# Nanobody substitutions at the helix and sheet face of an acylphosphatase

A helical phenylalanine is the most distinctive residue of this site on a Lachnospiraceae acylphosphatase, where hydrophobic side chains lie among acidic ones. The binder was a 117-residue nanobody, numbered sequentially along its chain. All structures and binding outcomes here were computed, and none was measured.

Target sequence: MNKKIRRRFCFKGHVQGVGFRYKTYYLAQKYNVTGWVQNEFDGSVTSEVQGDEVSVDLILQALFNDRYIRIDDMETKALPLEENERGFAMRN

Starting nanobody: DVQLVESGGGVVQPGGSLRLSCVASGYTYSIRIMGWYRQAPGKEREKVAHITKGGRTSYADSAKGRFTISRDESKNTVYLQMNSLRPEDTAAYYCRAISYPRSGEYWGQGTLVTVSS

Computed backbone of the complex, before any changes:
Amino acid sequence: MNKKIRRRFCFKGHVQGVGFRYKTYYLAQKYNVTGWVQNEFDGSVTSEVQGDEVSVDLILQALFNDRYIRIDDMETKALPLEENERGFAMRN
Amino acid sequence: DVQLVESGGGVVQPGGSLRLSCVASGYTYSIRIMGWYRQAPGKEREKVAHITKGGRTSYADSAKGRFTISRDESKNTVYLQMNSLRPEDTAAYYCRAISYPRSGEYWGQGTLVTVSS
């Protein structure tokens, strides 16, 4: 029923210094999603997220609805699954 | 699912204008961002403009000053007003929407714009 997917996201807007990486990490633990999130030099946040399609959608919903995060654009790219990935990392 | 239907493409002379429309249907209440991309033959698809649900806009450098993105707040419709068209604007123009369902991204099938003398 739920497909396992992997996607890369690039979030643009007021997305650094607002708890974005911490919230993504927290949501990843909550929904059993693997991958990573990191700030980029240009002020964007990049993340790769792997898990149930529903879980990925719930993470996106929570990020878009956050009180302090303002996402003005999101780029997305489908990626092949990483078969042995465990956990979710906050990178810099 | 969200479905996107573009219209308004056609053939115009350099310096002319066109207005593209994109109507979203389906689960439209969760759409956060709508916009336009284009792809010329033999080139990669590139962003033209987008607009958020809150009305904030962004434009590619190639579109600034010539193109205007707008939306109808009562509909899930986005428009691209293209003025001062050049041969370099010839491309297939695609509507894009960012929404929660199905990994957040939806595309239309495109509308062709040809600018030739």

Each mutant was built on and compared with the template, meaning the best design up to that point. All substitutions were in the binder.

## 1. Arg96Tyr

Arg96, in CDR3, formed a salt bridge with target Asp73 and a hydrogen bond to the backbone of target Met74. Placed in the template, Arg96Tyr appeared strongly unfavorable to predicted binding and was discarded. The mutant could not be positioned reliably on the target. Losing a positive charge beside an acidic strand was a plausible cause.

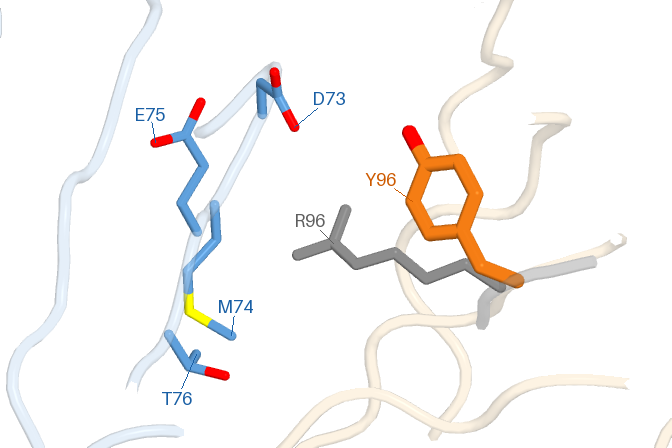
Arg96Tyr near target Asp73, Met74, Glu75 and Thr76, with the old side chain gray, the new one orange and target residues blue. The close-ups each come from a single predicted structure, whose polar contacts are dashed; the text follows the consensus of the predictions, so the two can differ.

## 2. Arg96Tyr, Tyr100Met and Ser103Ile

Arg96Tyr was combined with further CDR3 substitutions at Tyr100, which lay against target Leu60, Gln61 and Phe64, and Ser103, whose backbone hydrogen-bonded to target Asp57. Computed target engagement fell far below that of the template. Again, no dependable binding arrangement emerged. Arg96Tyr alone could account for this, so little was learned about its companions.

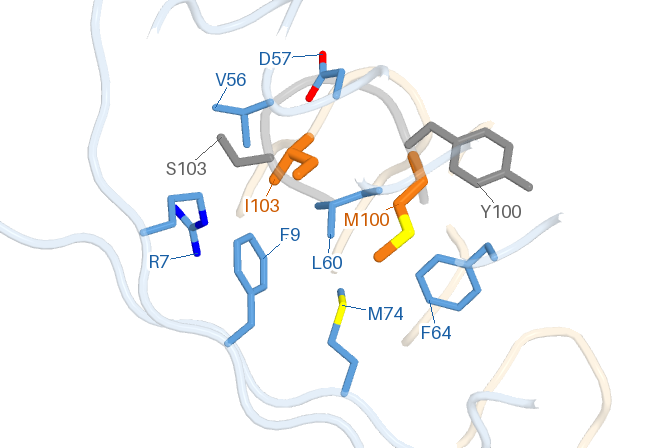
Ser103Ile and Tyr100Met near target Arg7, Phe9, Asp57, Leu60 and Phe64.

## 3. Arg32Tyr, Gly54Asn and Arg102Gly

Arg32 (CDR1) rested on target Phe64, Gly54 (CDR2) had no consistent contact, and the backbone of Arg102 (CDR3) hydrogen-bonded to target Asp57. Against the template, the mutant was predicted to be far better, and it became the new template.

The nanobody shifted on the target. Tyr32 packed against target Leu60, Gln61, Phe64 and Met74, and hydrogen-bonded to the Asp57 side chain and the backbones of Asp57 and Gln61. Asn54 and Gly102 made only faint contacts. Tyr100 moved from target Gln61 and Phe64 toward Arg7, Phe9 and Asp57. A ring with a hydroxyl plausibly suited the mixed surface around position 32, although its contribution was not isolated.

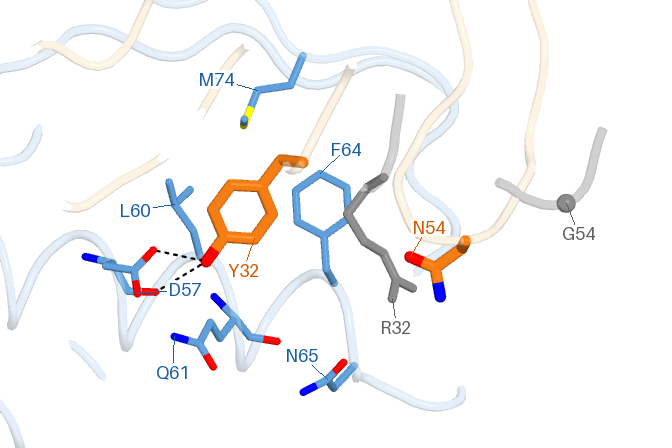
Arg32Tyr and Gly54Asn near target Asp57, Leu60, Gln61, Phe64 and Met74.

## 4. Ile33Val

Ile33, in CDR1, contacted target Asp73 and Met74. Shortening it to valine appeared favorable to modelled binding, and the substitution was kept. Val33 only grazed Met74, so added contact did not explain the gain. Removing a methyl group may have eased crowding beside the charged aspartate.

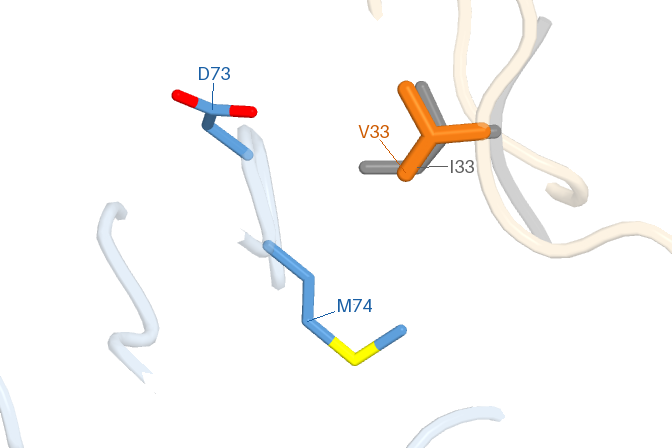
Ile33Val near target Asp73 and Met74.

## 5. Lys53Val

Lys53, in CDR2, lightly brushed target Phe64. With valine there, predicted engagement was reduced, and the template was retained. Val53 packed against Phe64, and binder Tyr29 reached target Glu53, Val54 and Asp57. However, Tyr100 lost its hydrogen bond to target Arg7 and its packing on Asp57, while Pro101 left target Glu53. These CDR3 losses may have outweighed the new hydrophobic contact.

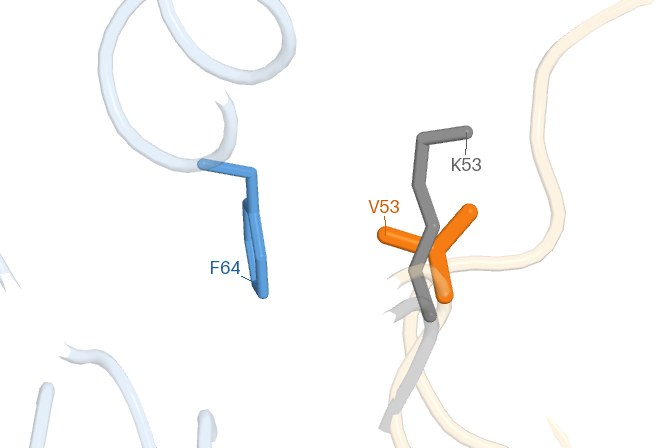
Lys53Val beside target Phe64.

## 6. Pro101Tyr

Pro101, in CDR3, lay against target Glu53, Val54 and Asp57. The tyrosine mutant and the template were about equivalent in predicted binding, and the substitution was not adopted. Tyr101 only skimmed target Arg7 and Glu53, and Tyr32 lost target Gln61. New contacts from Tyr29 to target Asp57 and from Thr52 to target Phe64 may have compensated.

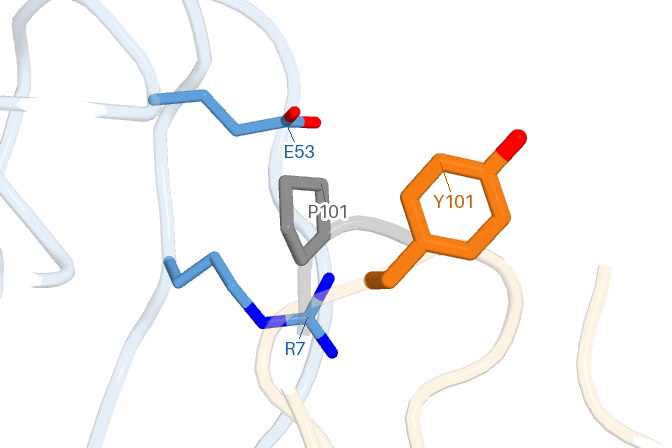
Pro101Tyr near target Arg7 and Glu53, with the old binder superposed on the new pose.

## 7. Arg56Tyr, Ile98Thr and Tyr100Ser

Arg56 (CDR2) formed a salt bridge with target Asp72, close to the like-charged Arg70. In CDR3, Ile98 covered target Met74, Glu75 and Thr76, while Tyr100 hydrogen-bonded to target Arg7 and Thr76 and packed on Arg7, Phe9, Asp57 and Leu60. Together, the substitutions appeared unfavorable to computed binding and were dropped. Tyr56 touched only Arg70, and Thr98 and Ser100 scarcely reached the target. The lost salt bridge and reduced nonpolar coverage probably both contributed.

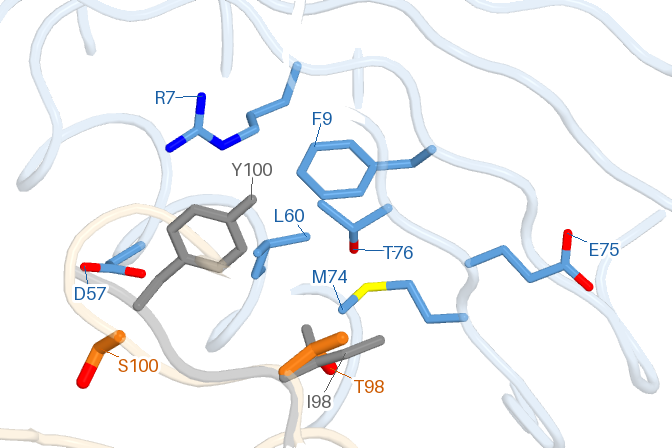
Tyr100Ser and Ile98Thr near target Arg7, Phe9, Leu60, Met74 and Thr76.

## 8. Asn54Phe, Arg96Tyr and Gly102Gln

In the template, Asn54 hydrogen-bonded to the backbone of target Phe64, Arg96 paired with target Glu75, and Gly102 lightly touched target Arg7 and Glu53. Modelled engagement was greatly reduced in the mutant, which was set aside. The binder shifted, Phe54 settled on target Gln61 and Asn65, and Tyr96 and Gln102 made little contact. Tyr32 lost its backbone hydrogen bonds to the target helix and its packing on Met74. Removal of Arg96 was again a likely contributor.

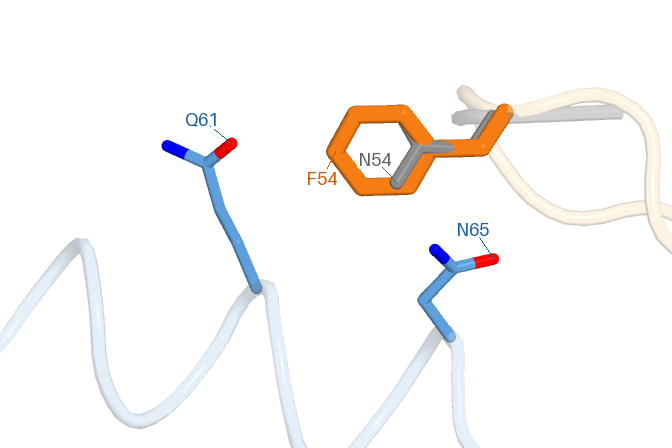
Asn54Phe near target Gln61 and Asn65, with the old binder superposed on the new pose.

## 9. Ser30Asn, Lys53Val and Tyr100Phe

Ser30 (CDR1) grazed target Asp57 and Gln61, and Lys53 grazed target Phe64. Tyr100 lay over target Phe9 and Leu60, with hydrogen bonds to Arg7 and Thr76. The mutant was predicted to bind better than the template and replaced it.

Asn30 hydrogen-bonded to and packed against target Asp57, and Val53 rested on Phe64. Phe100 gave up the tyrosine's hydrogen bonds but kept its packing and added target Ile5, suggesting that the hydroxyl was dispensable. Because Lys53Val alone had been unfavorable, the gain presumably depended on one or both of the other substitutions.

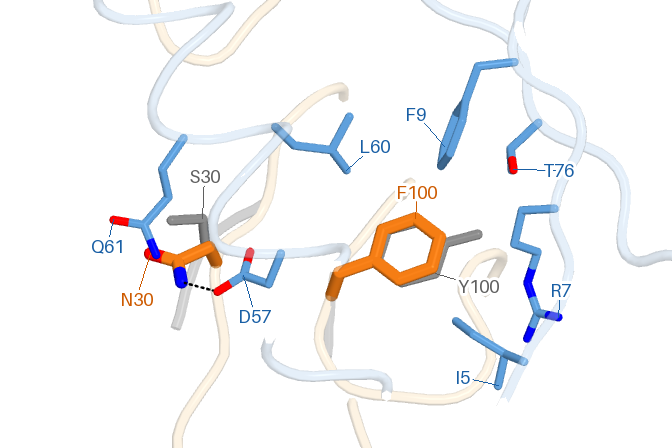
Tyr100Phe and Ser30Asn near target Ile5, Arg7, Phe9, Asp57 and Leu60.

## 10. His50Tyr, Phe100Ile and Ser103His

His50 (CDR2) hydrogen-bonded to the backbone of target Asp72 and touched Asp73. Phe100 covered target Ile5, Arg7, Phe9, Asp57 and Leu60, and the Ser103 backbone bonded to Arg7. This combination appeared highly unfavorable to predicted binding and was not kept. Tyr50 and His103 lacked their predecessors' hydrogen bonds, and Asn30 lost its bond to target Asp57. Ile100 touched only the target helix, at Asp57, Leu60 and Phe64, perhaps being too short to span helix and sheet.

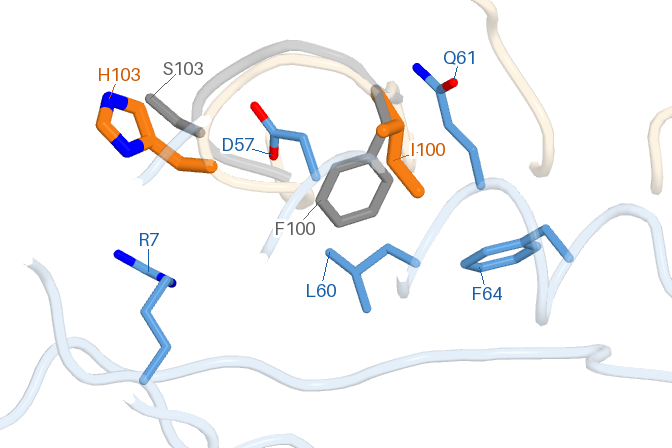
Phe100Ile and Ser103His near target Arg7, Asp57, Leu60 and Phe64, with the old binder superposed on the new pose.

## 11. Asn30His, Ile98Phe and Gly102Asn

Asn30 hydrogen-bonded to target Asp57, Ile98 lay along target Met74 to Thr76, and the Gly102 backbone bonded to target Glu53. Computed engagement declined, leaving the template unchanged. His30 and Asn102 preserved those bonds, and Phe98 extended to target Arg7, Phe9 and Leu60. However, Tyr32 lost target Met74, His50 exchanged its bond to target Asp72 for one to Asp73, and Arg96 lost target Glu75. The larger ring may have displaced its neighbors.

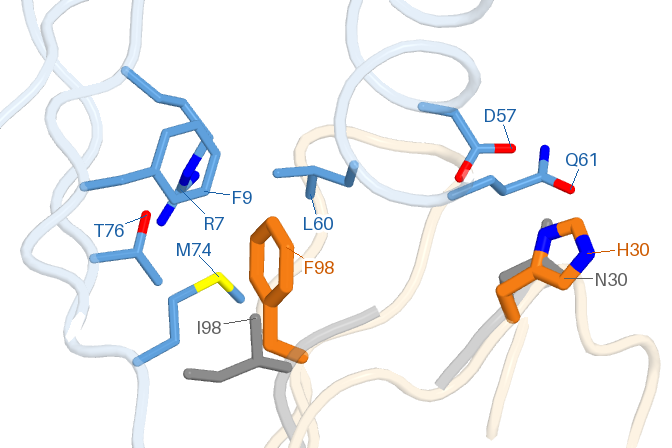
Ile98Phe and Asn30His near target Phe9, Asp57, Leu60, Gln61 and Met74.

## 12. Asn30Gly, Ile98Val and Pro101Tyr

These substitutions replaced side chains contacting target Asp57 (Asn30), Met74 to Thr76 (Ile98), and Glu53, Val54 and Asp57 (Pro101). The mutant was far worse than the template in modelled binding and was discarded. Gly30 and Tyr101 made only marginal contact, Val98 retained only Met74, and framework Lys47 lost its salt bridges to target Asp73 and Glu75. Since Pro101Tyr had been about neutral in an earlier template, the smaller residues at 30 and 98 were the likelier causes.

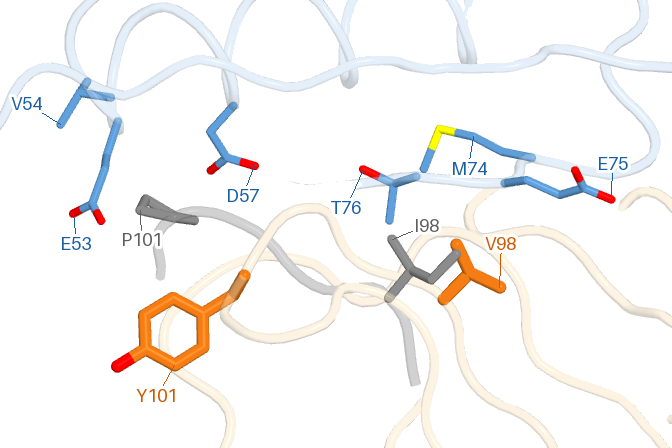
Ile98Val and Pro101Tyr near target Glu53, Val54, Asp57, Met74 and Thr76.

## 13. Ile98Tyr

Ile98, packed along target Met74, Glu75 and Thr76, was replaced on its own. Tyrosine there appeared strongly unfavorable to computed binding, and isoleucine was retained. Tyr98 touched the same residues, but Asn30 lost its hydrogen bond to target Asp57, Tyr32 its bond to target Gln61, and Lys47 its salt bridge to target Glu75. The bulkier side chain probably disturbed the seating of the whole binder.

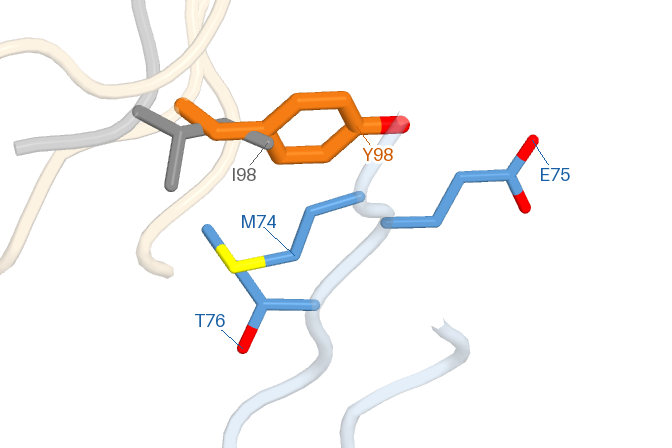
Ile98Tyr beside target Met74, Glu75 and Thr76.

## 14. Asn30Arg, Thr52Ile and Arg56Gly

Asn30 bonded to target Asp57, while in CDR2 Thr52 touched target Asp72 and Arg56 formed a salt bridge with it. Predicted engagement dropped sharply, and the template was kept. Arg30 bonded to target Gln61 instead, Ile52 stayed on Asp72, Gly56 had no lasting contact, and Phe100 left target Ile5. Losing polar partners for both aspartates was a plausible explanation.

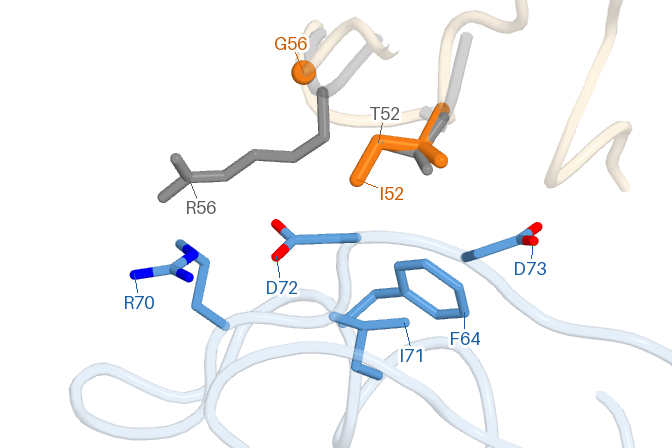
Thr52Ile and Arg56Gly near target Phe64, Arg70, Asp72 and Asp73.

## 15. Arg56Pro, Arg96Val and Phe100Pro

Arg56 and Arg96 paired with target Asp72 and Glu75, respectively, and Phe100 spanned the target's helix and sheet. The mutant was computed to bind worse than the template and was not adopted. Pro56 merely packed on Asp72, and Val96 had no persistent contact. Pro100 kept target Asp57 and Leu60 and gained a backbone bond to Arg7, but left Ile5 and Phe9. Lost charge pairing and aromatic packing could each have contributed.

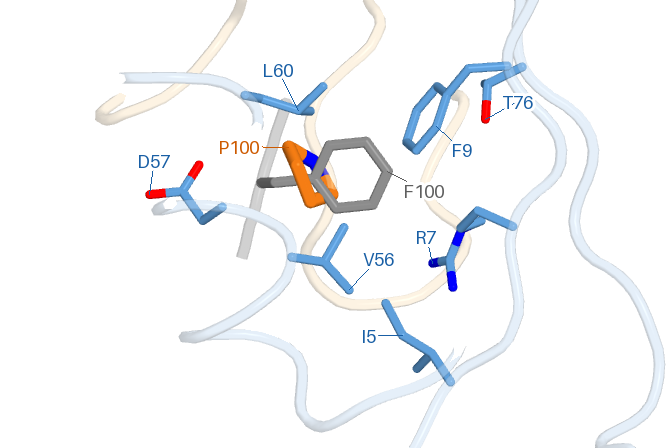
Phe100Pro near target Ile5, Arg7, Phe9, Asp57 and Leu60.

## 16. Val53Phe, Pro101Leu and Gly104Gln

Val53 rested on target Phe64, Pro101 on target Glu53, Val54 and Asp57, and Gly104 (CDR3) grazed target Thr76. The substitutions appeared highly unfavorable to predicted binding and were dropped. Phe53 and Leu101 kept similar partners, and Gln104 brushed target Arg7. Elsewhere, Asn30, Tyr32 and Lys47 lost bonds to target Asp57, Gln61 and Glu75, respectively. Added bulk may have unsettled the interface, but no single cause was evident.

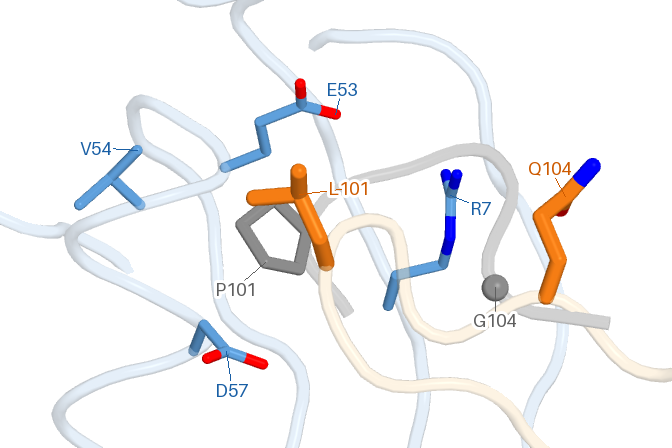
Pro101Leu and Gly104Gln near target Arg7, Glu53, Val54 and Asp57.

## The best design

Mutant 9 was best overall, with a confidently modelled interface and far better predicted binding than the starting nanobody. It carried Ser30Asn, Arg32Tyr, Ile33Val, Lys53Val, Gly54Asn, Tyr100Phe and Arg102Gly.

Final sequence: DVQLVESGGGVVQPGGSLRLSCVASGYTYNIYVMGWYRQAPGKEREKVAHITVNGRTSYADSAKGRFTISRDESKNTVYLQMNSLRPEDTAAYYCRAISFPGSGEYWGQGTLVTVSS

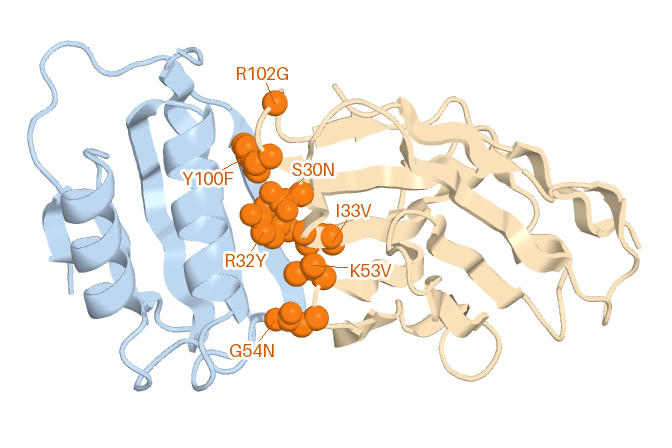
The final complex, with the target pale blue, the binder pale orange and side chains differing from the start as orange spheres.

## What the predictions favored

The predictions favored designs with aromatic side chains at binder positions 32 and 100. Tyr32 combined packing on target Leu60, Phe64 and Met74 with hydrogen bonds to the helix, while Phe100 covered target Ile5, Phe9 and Leu60. Around them, the preferred design had hydrogen-bonding asparagines at 30 and 54, a compact valine at 33, and isoleucine at 98 along the target strand.

That acidic strand was best matched by positive charge: binder Arg56 for Asp72, Lys47 for Asp73 and Glu75, and Arg96 for Glu75. His50 added a hydrogen bond to its backbone.

The clearest substitutions to avoid were tyrosine at 96 or 98, each strongly unfavorable alone in the predictions. Mutants that removed Arg56, lost the ring at 100 or otherwise replaced Ile98 also fared worse, though always alongside other substitutions. Valine at 53 was favored only in combination, and a new local contact was often accompanied by losses elsewhere in the interface.